# Designing a minibinder for an archaeal sigma factor domain protein

The binder covers a largely helical surface of an archaeal RNA polymerase sigma factor 70 region 4 type 2 domain-containing protein. Hydrophobic side chains lie among charged ones here, with loops alongside. The binder has 65 residues and three helices. All structures and outcomes below are model predictions, and none has been measured.

Target sequence: MQKEDKRGSSLNSRLDYDLDSVYASIKLISEKHNLSFQQVIESLGRIKDKEKIAAIPSYILRDKSLGILQSVIKYLKEELKFSYHEIASLLNKDERVVWSAHNSAAKKKAGRFVIKDPNHWLPISIFSDKKLSPLQAIALYLREKENCNFSDIGRLLNRDSRTIWACCNNKKEPNEEE

Starting binder: MSRRGRRRSRRELRRDLRRLMRQIRRIHRRIQRAMQEVGPGSEYLRNLYILTAKMMNGNADVLQQ

Co-folded model of the target and the binder:
Amino acid sequence: MQKEDKRGSSLNSRLDYDLDSVYASIKLISEKHNLSFQQVIESLGRIKDKEKIAAIPSYILRDKSLGILQSVIKYLKEELKFSYHEIASLLNKDERVVWSAHNSAAKKKAGRFVIKDPNHWLPISIFSDKKLSPLQAIALYLREKENCNFSDIGRLLNRDSRTIWACCNNKKEPNEEE
Amino acid sequence: MSRRGRRRSRRELRRDLRRLMRQIRRIHRRIQRAMQEVGPGSEYLRNLYILTAKMMNGNADVLQQ
Repeated sequence: MQKEDKRGSSLNSRLDYDLDSVYASIKLISEKHNLSFQQVIESLGRIKDKEKIAAIPSYILRDKSLGILQSVIKYLKEELKFSYHEIASLLNKDERVVWSAHNSAAKKKAGRFVIKDPNHWLPISIFSDKKLSPLQAIALYLREKENCNFSDIGRLLNRDSRTIWACCNNKKEPNEEE
Repeated sequence: MSRRGRRRSRRELRRDLRRLMRQIRRIHRRIQRAMQEVGPGSEYLRNLYILTAKMMNGNADVLQQ
């Protein structure tokens, strides 16, 4: 019988309470405005808020057998359970491109990502700017918003720091799949 | 209902929804921190992360789980 982690159990109870509070808030809105629970949730989606978009943990980006967007799409599909349509919208990509990228990623890496410390969380929105390669978007975000130096970013992403430096100074990598 | 009454009702709904969004986002970020502290691999934390992300994006299939 596995020994229970008392700190983990207390954390779970607190998060359960927080989630119950969310459902209570949904119920109040539902009753006040004569909406179903489904309609309340759907109405949240209509609120324009850049910060509601999920983030990915940086550790999924270390597997060099995958292109960066392949890793992101695999994570969103398999771990976050988004549909291909939802992923296409989040990444500003064609749904068929997203489907193809996921299938390629699954062939290259059949298993799930090995879960590690998510040292940095990257908002998915950084990948929607078509002027930047995926690697450029990551490197600039980590440099500018997380104050990482090129060496730190290289270690974080399992890439040469000179490649990271080039991303930050040249605006576009020759190979966008990385 | 009058035009003014409909406008007031819509403003109240938007205000209530933004408050709910902030509440969910706060929990979502708490889950992220918890995964850093407790360690990777917790299915419970991962499921809660997915649930709150879907709520914020208006994906109502969360109510079927």

Mutations are always in the binder, and the target's residues are marked as such. Each variant is made from and compared with the current lead, initially the starting binder.

## Q32I

Q: Gln32, in helix 1, rests against target Trp121. What does Q32I do?

A: It is predicted to be neutral and is not kept. Isoleucine holds the tryptophan contact and adds target Ala55, but the extra nonpolar contact brings no evident gain.

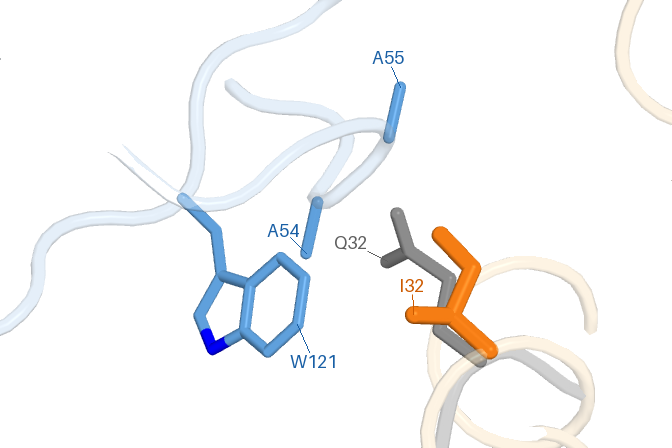
Q32I beside target Ala54, Ala55 and Trp121, with the old side chain gray, the new one orange and target residues blue. In every panel, a dashed line is a polar contact in that particular model; some don't hold up in repeat predictions, and the text doesn't count them.

## E43K

Q: Glu43, in helix 2, has no consistent partner on the target. Does reversing its charge with E43K matter?

A: The model finds the variant about as likely to bind, so the lead stays. Lysine finds no lasting partner either, which probably explains the indifference.

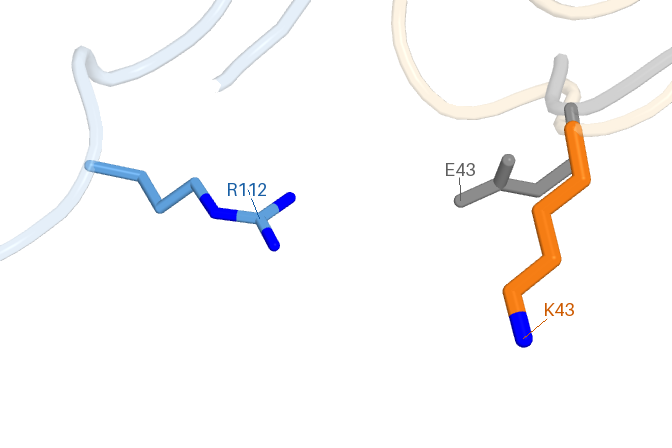
E43K with target Arg112.

## L20K, I50R and G58Q

Q: Leu20 in helix 1 nestles among target Ile26, Ile29 and Leu44. Ile50 in helix 2 meets target Leu80 and Lys81, and loop residue Gly58 grazes target Ile41, Glu42 and Gly45. How do L20K, I50R and G58Q fare together?

A: They are predicted to be strongly deleterious and are dropped. The model cannot place this binder reliably. Putting positive charges against hydrophobic surfaces is a plausible cause, though no single mutation can be blamed.

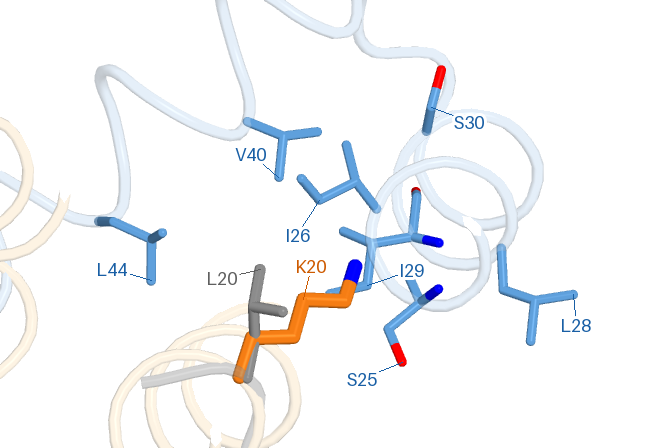
L20K overlaid on the earlier pose, near target Ile26, Ile29 and Leu44.

## L45I

Q: Leu45, in helix 2, only brushes target Leu15. What comes of L45I?

A: The swap is predicted to be harmless, and the lead is unchanged. Isoleucine lightly touches target Asn12 and Leu15, so either isomer seems to suit this peripheral spot.

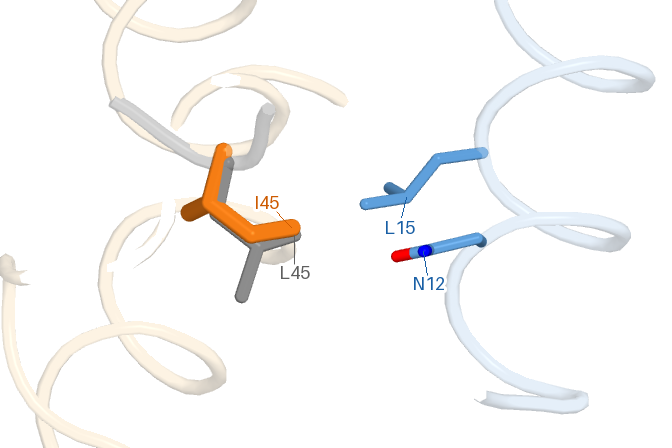
L45I near target Asn12 and Leu15.

## L51M

Q: Leu51, in helix 2, lies against target Leu19. How does the more flexible side chain of L51M do?

A: A neutral result is predicted, so leucine stays. Methionine keeps the same partner and probably supplies similar hydrophobic cover.

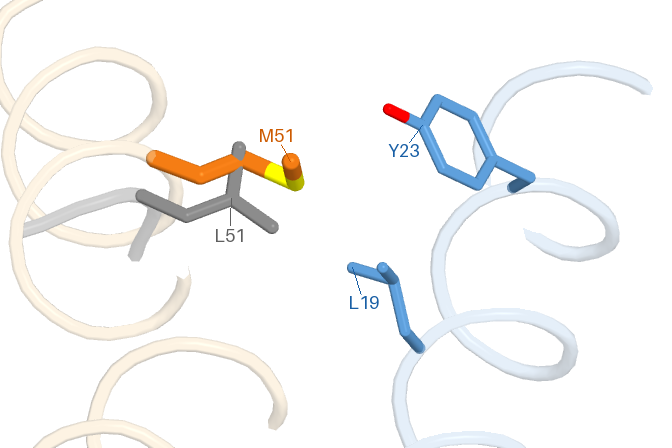
L51M with target Leu19 and Tyr23.

## R18W

Q: Arg18, in helix 1, leans on target Ile47. What happens with R18W?

A: By the model, binding is about as likely as before, and the mutation is set aside. Tryptophan spreads across target Ile47, Lys48 and Asp49. Two of these are charged and may offer a large aromatic ring little reward.

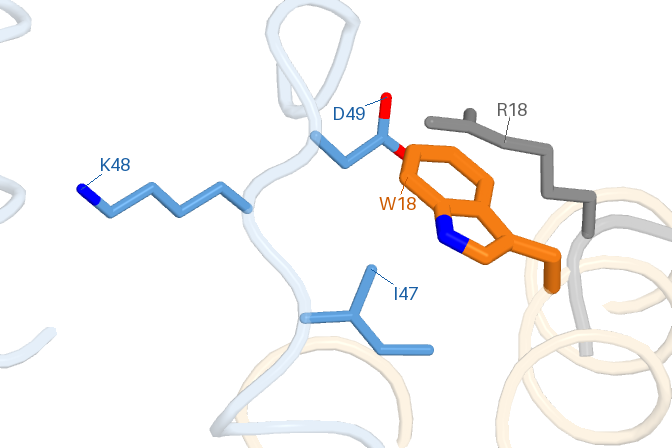
R18W beside target Ile47, Lys48 and Asp49.

## L17G

Q: Leu17, in helix 1, contacts target Ser43, Leu44 and Ile47. What follows when L17G removes its side chain?

A: The loss is predicted to be harmless, though it is not adopted. Glycine only skims target Leu44 and Ile47. The contacts do not explain this tolerance.

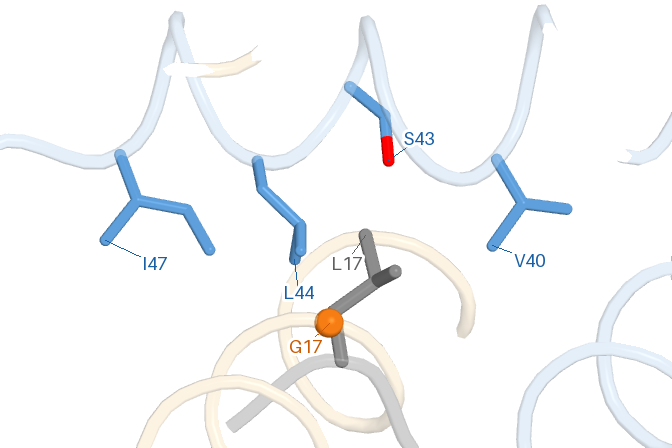
L17G near target Ser43, Leu44 and Ile47.

## R30E

Q: Arg30, in helix 1, touches target Leu15 and forms a salt bridge with target Asp18. What is the effect of R30E?

A: The reversal is predicted to be neutral, and arginine remains. Glutamate still touches target Leu15 and sits near the like charge of target Asp18, but now pairs with target Arg14. With both charges on offer, one salt bridge apparently replaces the other.

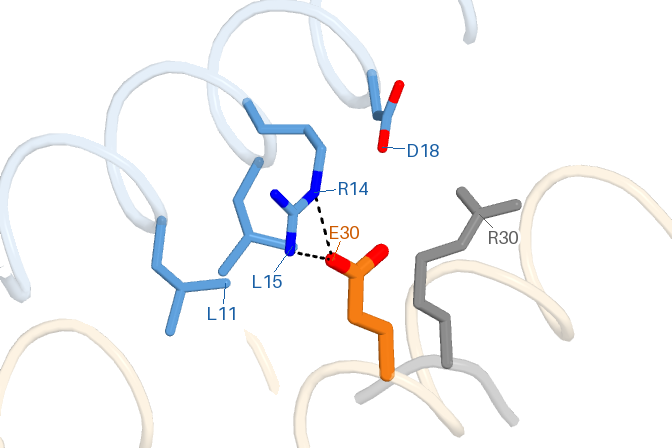
R30E among target Arg14, Leu15 and Asp18.

## Q23N, Y49F and M55L

Q: Gln23 in helix 1 hydrogen-bonds to target Ser21 and Ser25 and touches target Val22. In helix 2, Tyr49 meets target Leu80 and bonds to the backbone of target Ala55, while Met55 contacts target Val22, Tyr23 and Ile41. What do Q23N, Y49F and M55L do?

A: Together they are predicted to be harmless, and the lead holds. Asn23 loses steady contact, Phe49 lies against target Leu80 and Trp121, and Leu55 retains only target Ile41. The lost hydrogen bonds seem dispensable, although gains and losses could be cancelling.

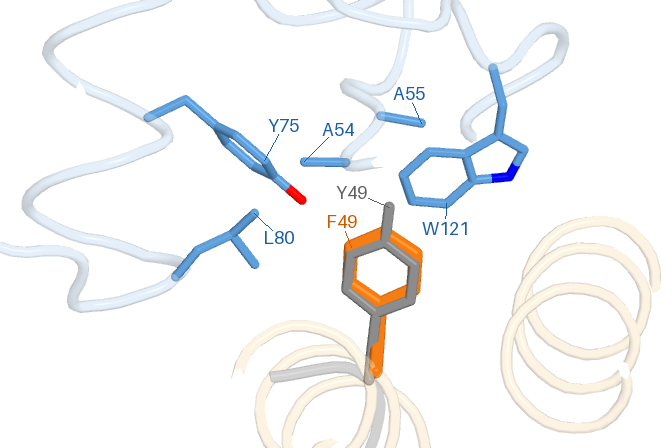
Y49F with target Ala55, Leu80 and Trp121.

## I27F, K54Q and V62A

Q: Ile27 in helix 1 touches target Asp18, Lys54 in helix 2 brushes target Leu80 and Lys81, and Val62 in helix 3 has no regular partner. How does the binder respond to I27F, K54Q and V62A?

A: This variant is more likely to bind, by the model, and becomes the current lead. Phe27 spans target Leu15, Asp18 and Leu19. Gln54 bonds to the backbone of target Glu79 and rests on target Lys81, while Ala62 grazes target Tyr23. Elsewhere, binder Arg46 gains contact with target Arg112 and a hydrogen bond to the backbone of target Phe113.

Covering the leucines with a ring may help, as may removing a positive charge near the target's lysine. The credit cannot be divided.

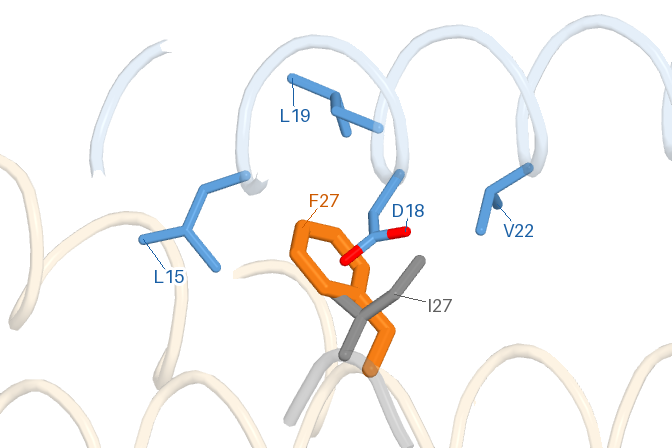
I27F beside target Leu15, Asp18 and Leu19.

## D16Y, Q23M and P40N

Q: Asp16 in helix 1 touches target Ile29, forms a salt bridge with target Lys32 and hydrogen-bonds to target His33. Gln23 bonds to target Ser21 and Ser25, and loop residue Pro40 meets target Asp117. What results from D16Y, Q23M and P40N?

A: The set is predicted to be neutral and is not carried forward. Tyr16 lies along target Ile29 and Lys32, hydrogen-bonding to the latter. Met23 covers target Ser21, Val22 and Ser25, while Asn40 makes only glancing contact. Binder Glu12 picks up a salt bridge to target Lys32, perhaps replacing the lost one.

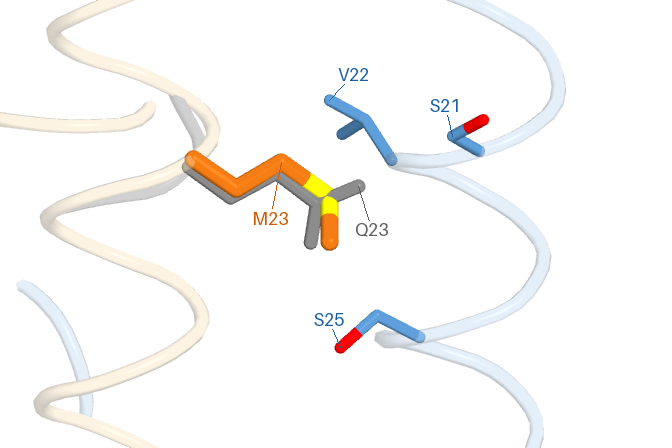
Q23M with target Ser21, Val22 and Ser25.

## R46K

Q: Arg46, in helix 2, forms a salt bridge with target Glu79 and bonds to the backbone of target Phe113. It also lies against target Ile115 and the like-charged Arg112. What does R46K, which keeps the charge, do?

A: It is predicted to be harmful, so arginine stays. Lysine still touches target Ile115 and remains near the charge of target Arg112, but loses the salt bridge and hydrogen bond. Binder Gln54 also loses its backbone bond. Arginine's broad guanidinium group can engage several partners at once, which probably matters more than charge alone.

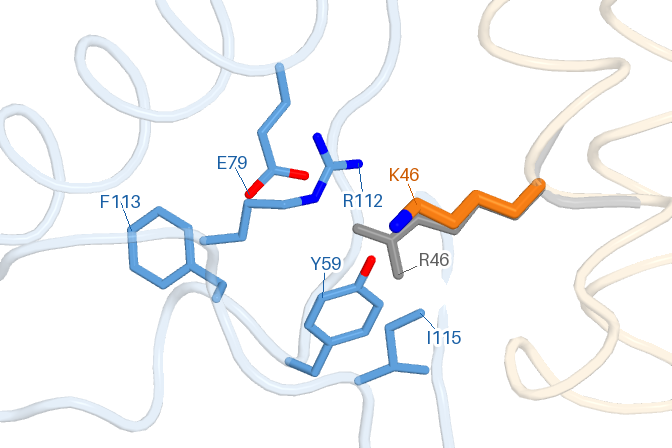
R46K among target Glu79, Arg112, Phe113 and Ile115.

## F27L, P40R and N59V

Q: Phe27 covers target Leu15, Asp18 and Leu19. In the loops, Pro40 meets target Asp117, and Asn59 brushes target Ile41 and Lys81. How do F27L, P40R and N59V turn out?

A: By the model, the variant is far less likely to bind, and it is discarded. The binder shifts on the target. Leu27 misses target Leu15, Arg40 only skims target Ser83, and Val59 has no steady partner. Reduced hydrophobic cover or altered loop shapes could be responsible.

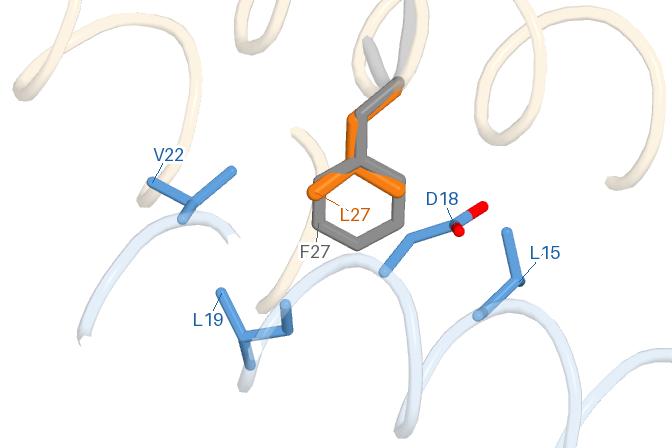
F27L with target Leu15, Asp18 and Leu19, the old binder overlaid on the new pose.

## R46A, I50V and N59V

Q: Arg46 engages target Glu79, Arg112, Phe113 and Ile115. Ile50 rests on target Glu79 and Leu80, and Asn59 grazes target Ile41 and Lys81. What about R46A, I50V and N59V?

A: A strongly deleterious effect is predicted, and the lead stands. The binder again moves. Val50 now meets target Ala54, Phe82 and Leu90, while Ala46 and Val59 make only faint contacts. Losing arginine's interactions is a likely contributor, given R46K. However, N59V occurs in both shifted variants and may share the blame.

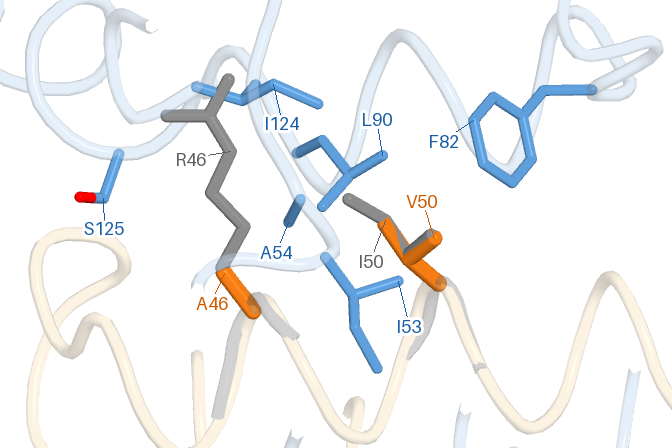
I50V and R46A near target Ala54, Phe82 and Leu90, the old binder overlaid on the new pose.

## L20I, G58V and L63R

Q: Leu20 sits among target Ile26, Ile29 and Leu44, and Gly58 skims target Ile41, Glu42 and Gly45. Leu63, in helix 3, lies against target Phe37 and Ile41. What do L20I, G58V and L63R bring?

A: The combination is predicted to be very harmful and is rejected. Ile20 keeps leucine's partners and adds target Ser25, Val58 makes light contact, and Arg63 loses hold of the target. Binder Arg46 and Gln54 lose their bonds to the target's backbone. Charge probably suits the patch at position 63 poorly, and valine may strain the loop, but neither is tested alone.

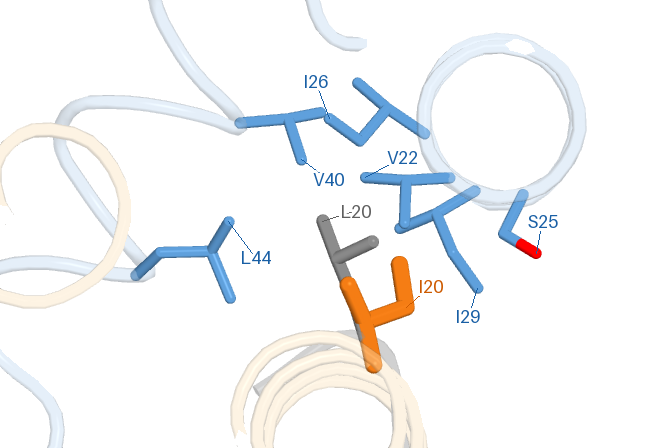
L20I among target Ser25, Ile26, Ile29 and Leu44.

## L20I, Q54M and N59M

Q: Leu20 contacts target Ile26, Ile29 and Leu44, Gln54 bonds to the backbone of target Glu79, and Asn59 brushes target Ile41 and Lys81. How does L20I fare alongside Q54M and N59M?

A: The model rates this variant less likely to bind, so it is not kept. Ile20 gains target Ser25 but loses target Leu44. Met54 cannot make glutamine's hydrogen bond, and Met59 reaches target Phe82 and Glu86. Binder Arg46 again loses its bond to target Phe113. Both L20I variants share that loss, so branching near the backbone may disturb the fit, though the other mutations cloud the inference.

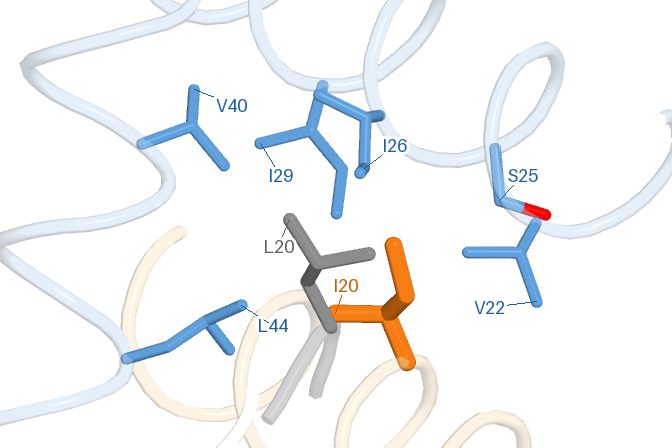
L20I with target Val22, Ser25, Ile26, Ile29 and Leu44.

## M21N

Q: Met21, in helix 1, touches target Leu44 and Asp49. What does the shorter, polar side chain of M21N do?

A: It is predicted to be beneficial and gives the new current lead. Asparagine rests against target Ile47. Farther away, binder Gln36 gains a hydrogen bond to target Glu146, and binder Asn59 gains one to the backbone of target Lys81. The smaller residue may let the binder settle differently, but the local contacts alone do not explain the gain.

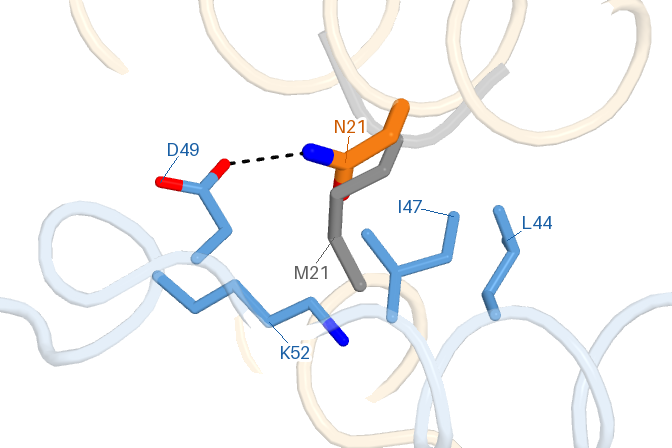
M21N near target Leu44, Ile47, Asp49 and Lys52.

## The resulting design

The best design carries M21N, I27F, K54Q and V62A. By the model, it is far more likely to bind than the starting binder, and its interface is predicted with confidence.

Final binder: MSRRGRRRSRRELRRDLRRLNRQIRRFHRRIQRAMQEVGPGSEYLRNLYILTAQMMNGNADALQQ

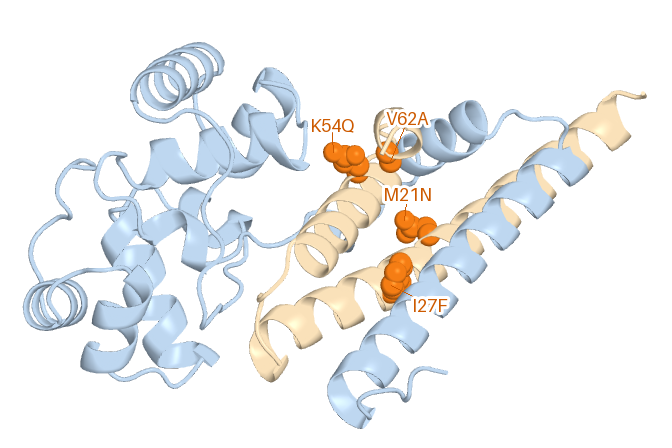
The final complex, with the target pale blue, the binder pale orange and side chains that differ from the start shown as orange spheres.

## What this target wants from a binder

The predictions favor hydrophobic cover of the target's helices. Leu20 fits among target Ile26, Ile29 and Leu44, Phe27 spans target Leu15 and Leu19, and Leu63 meets target Phe37 and Ile41. Ile50 is also worth keeping. Support for these choices comes from combined mutations.

Single mutations give firmer evidence. The model prefers arginine to lysine at position 46, where it reaches the backbone of target Phe113, and asparagine to methionine at 21. Gln54 and Asn59 appear in the best design, and both can hydrogen-bond to the target's backbone. Positions 17, 18, 30, 32, 43, 45 and 51 tolerate the substitutions tried.

The predictions argue against shortening Arg46 and, less directly, against positive charge at 20, 50 or 63, isoleucine at 20, and larger or hydrophobic replacements for loop residues Gly58 and Asn59.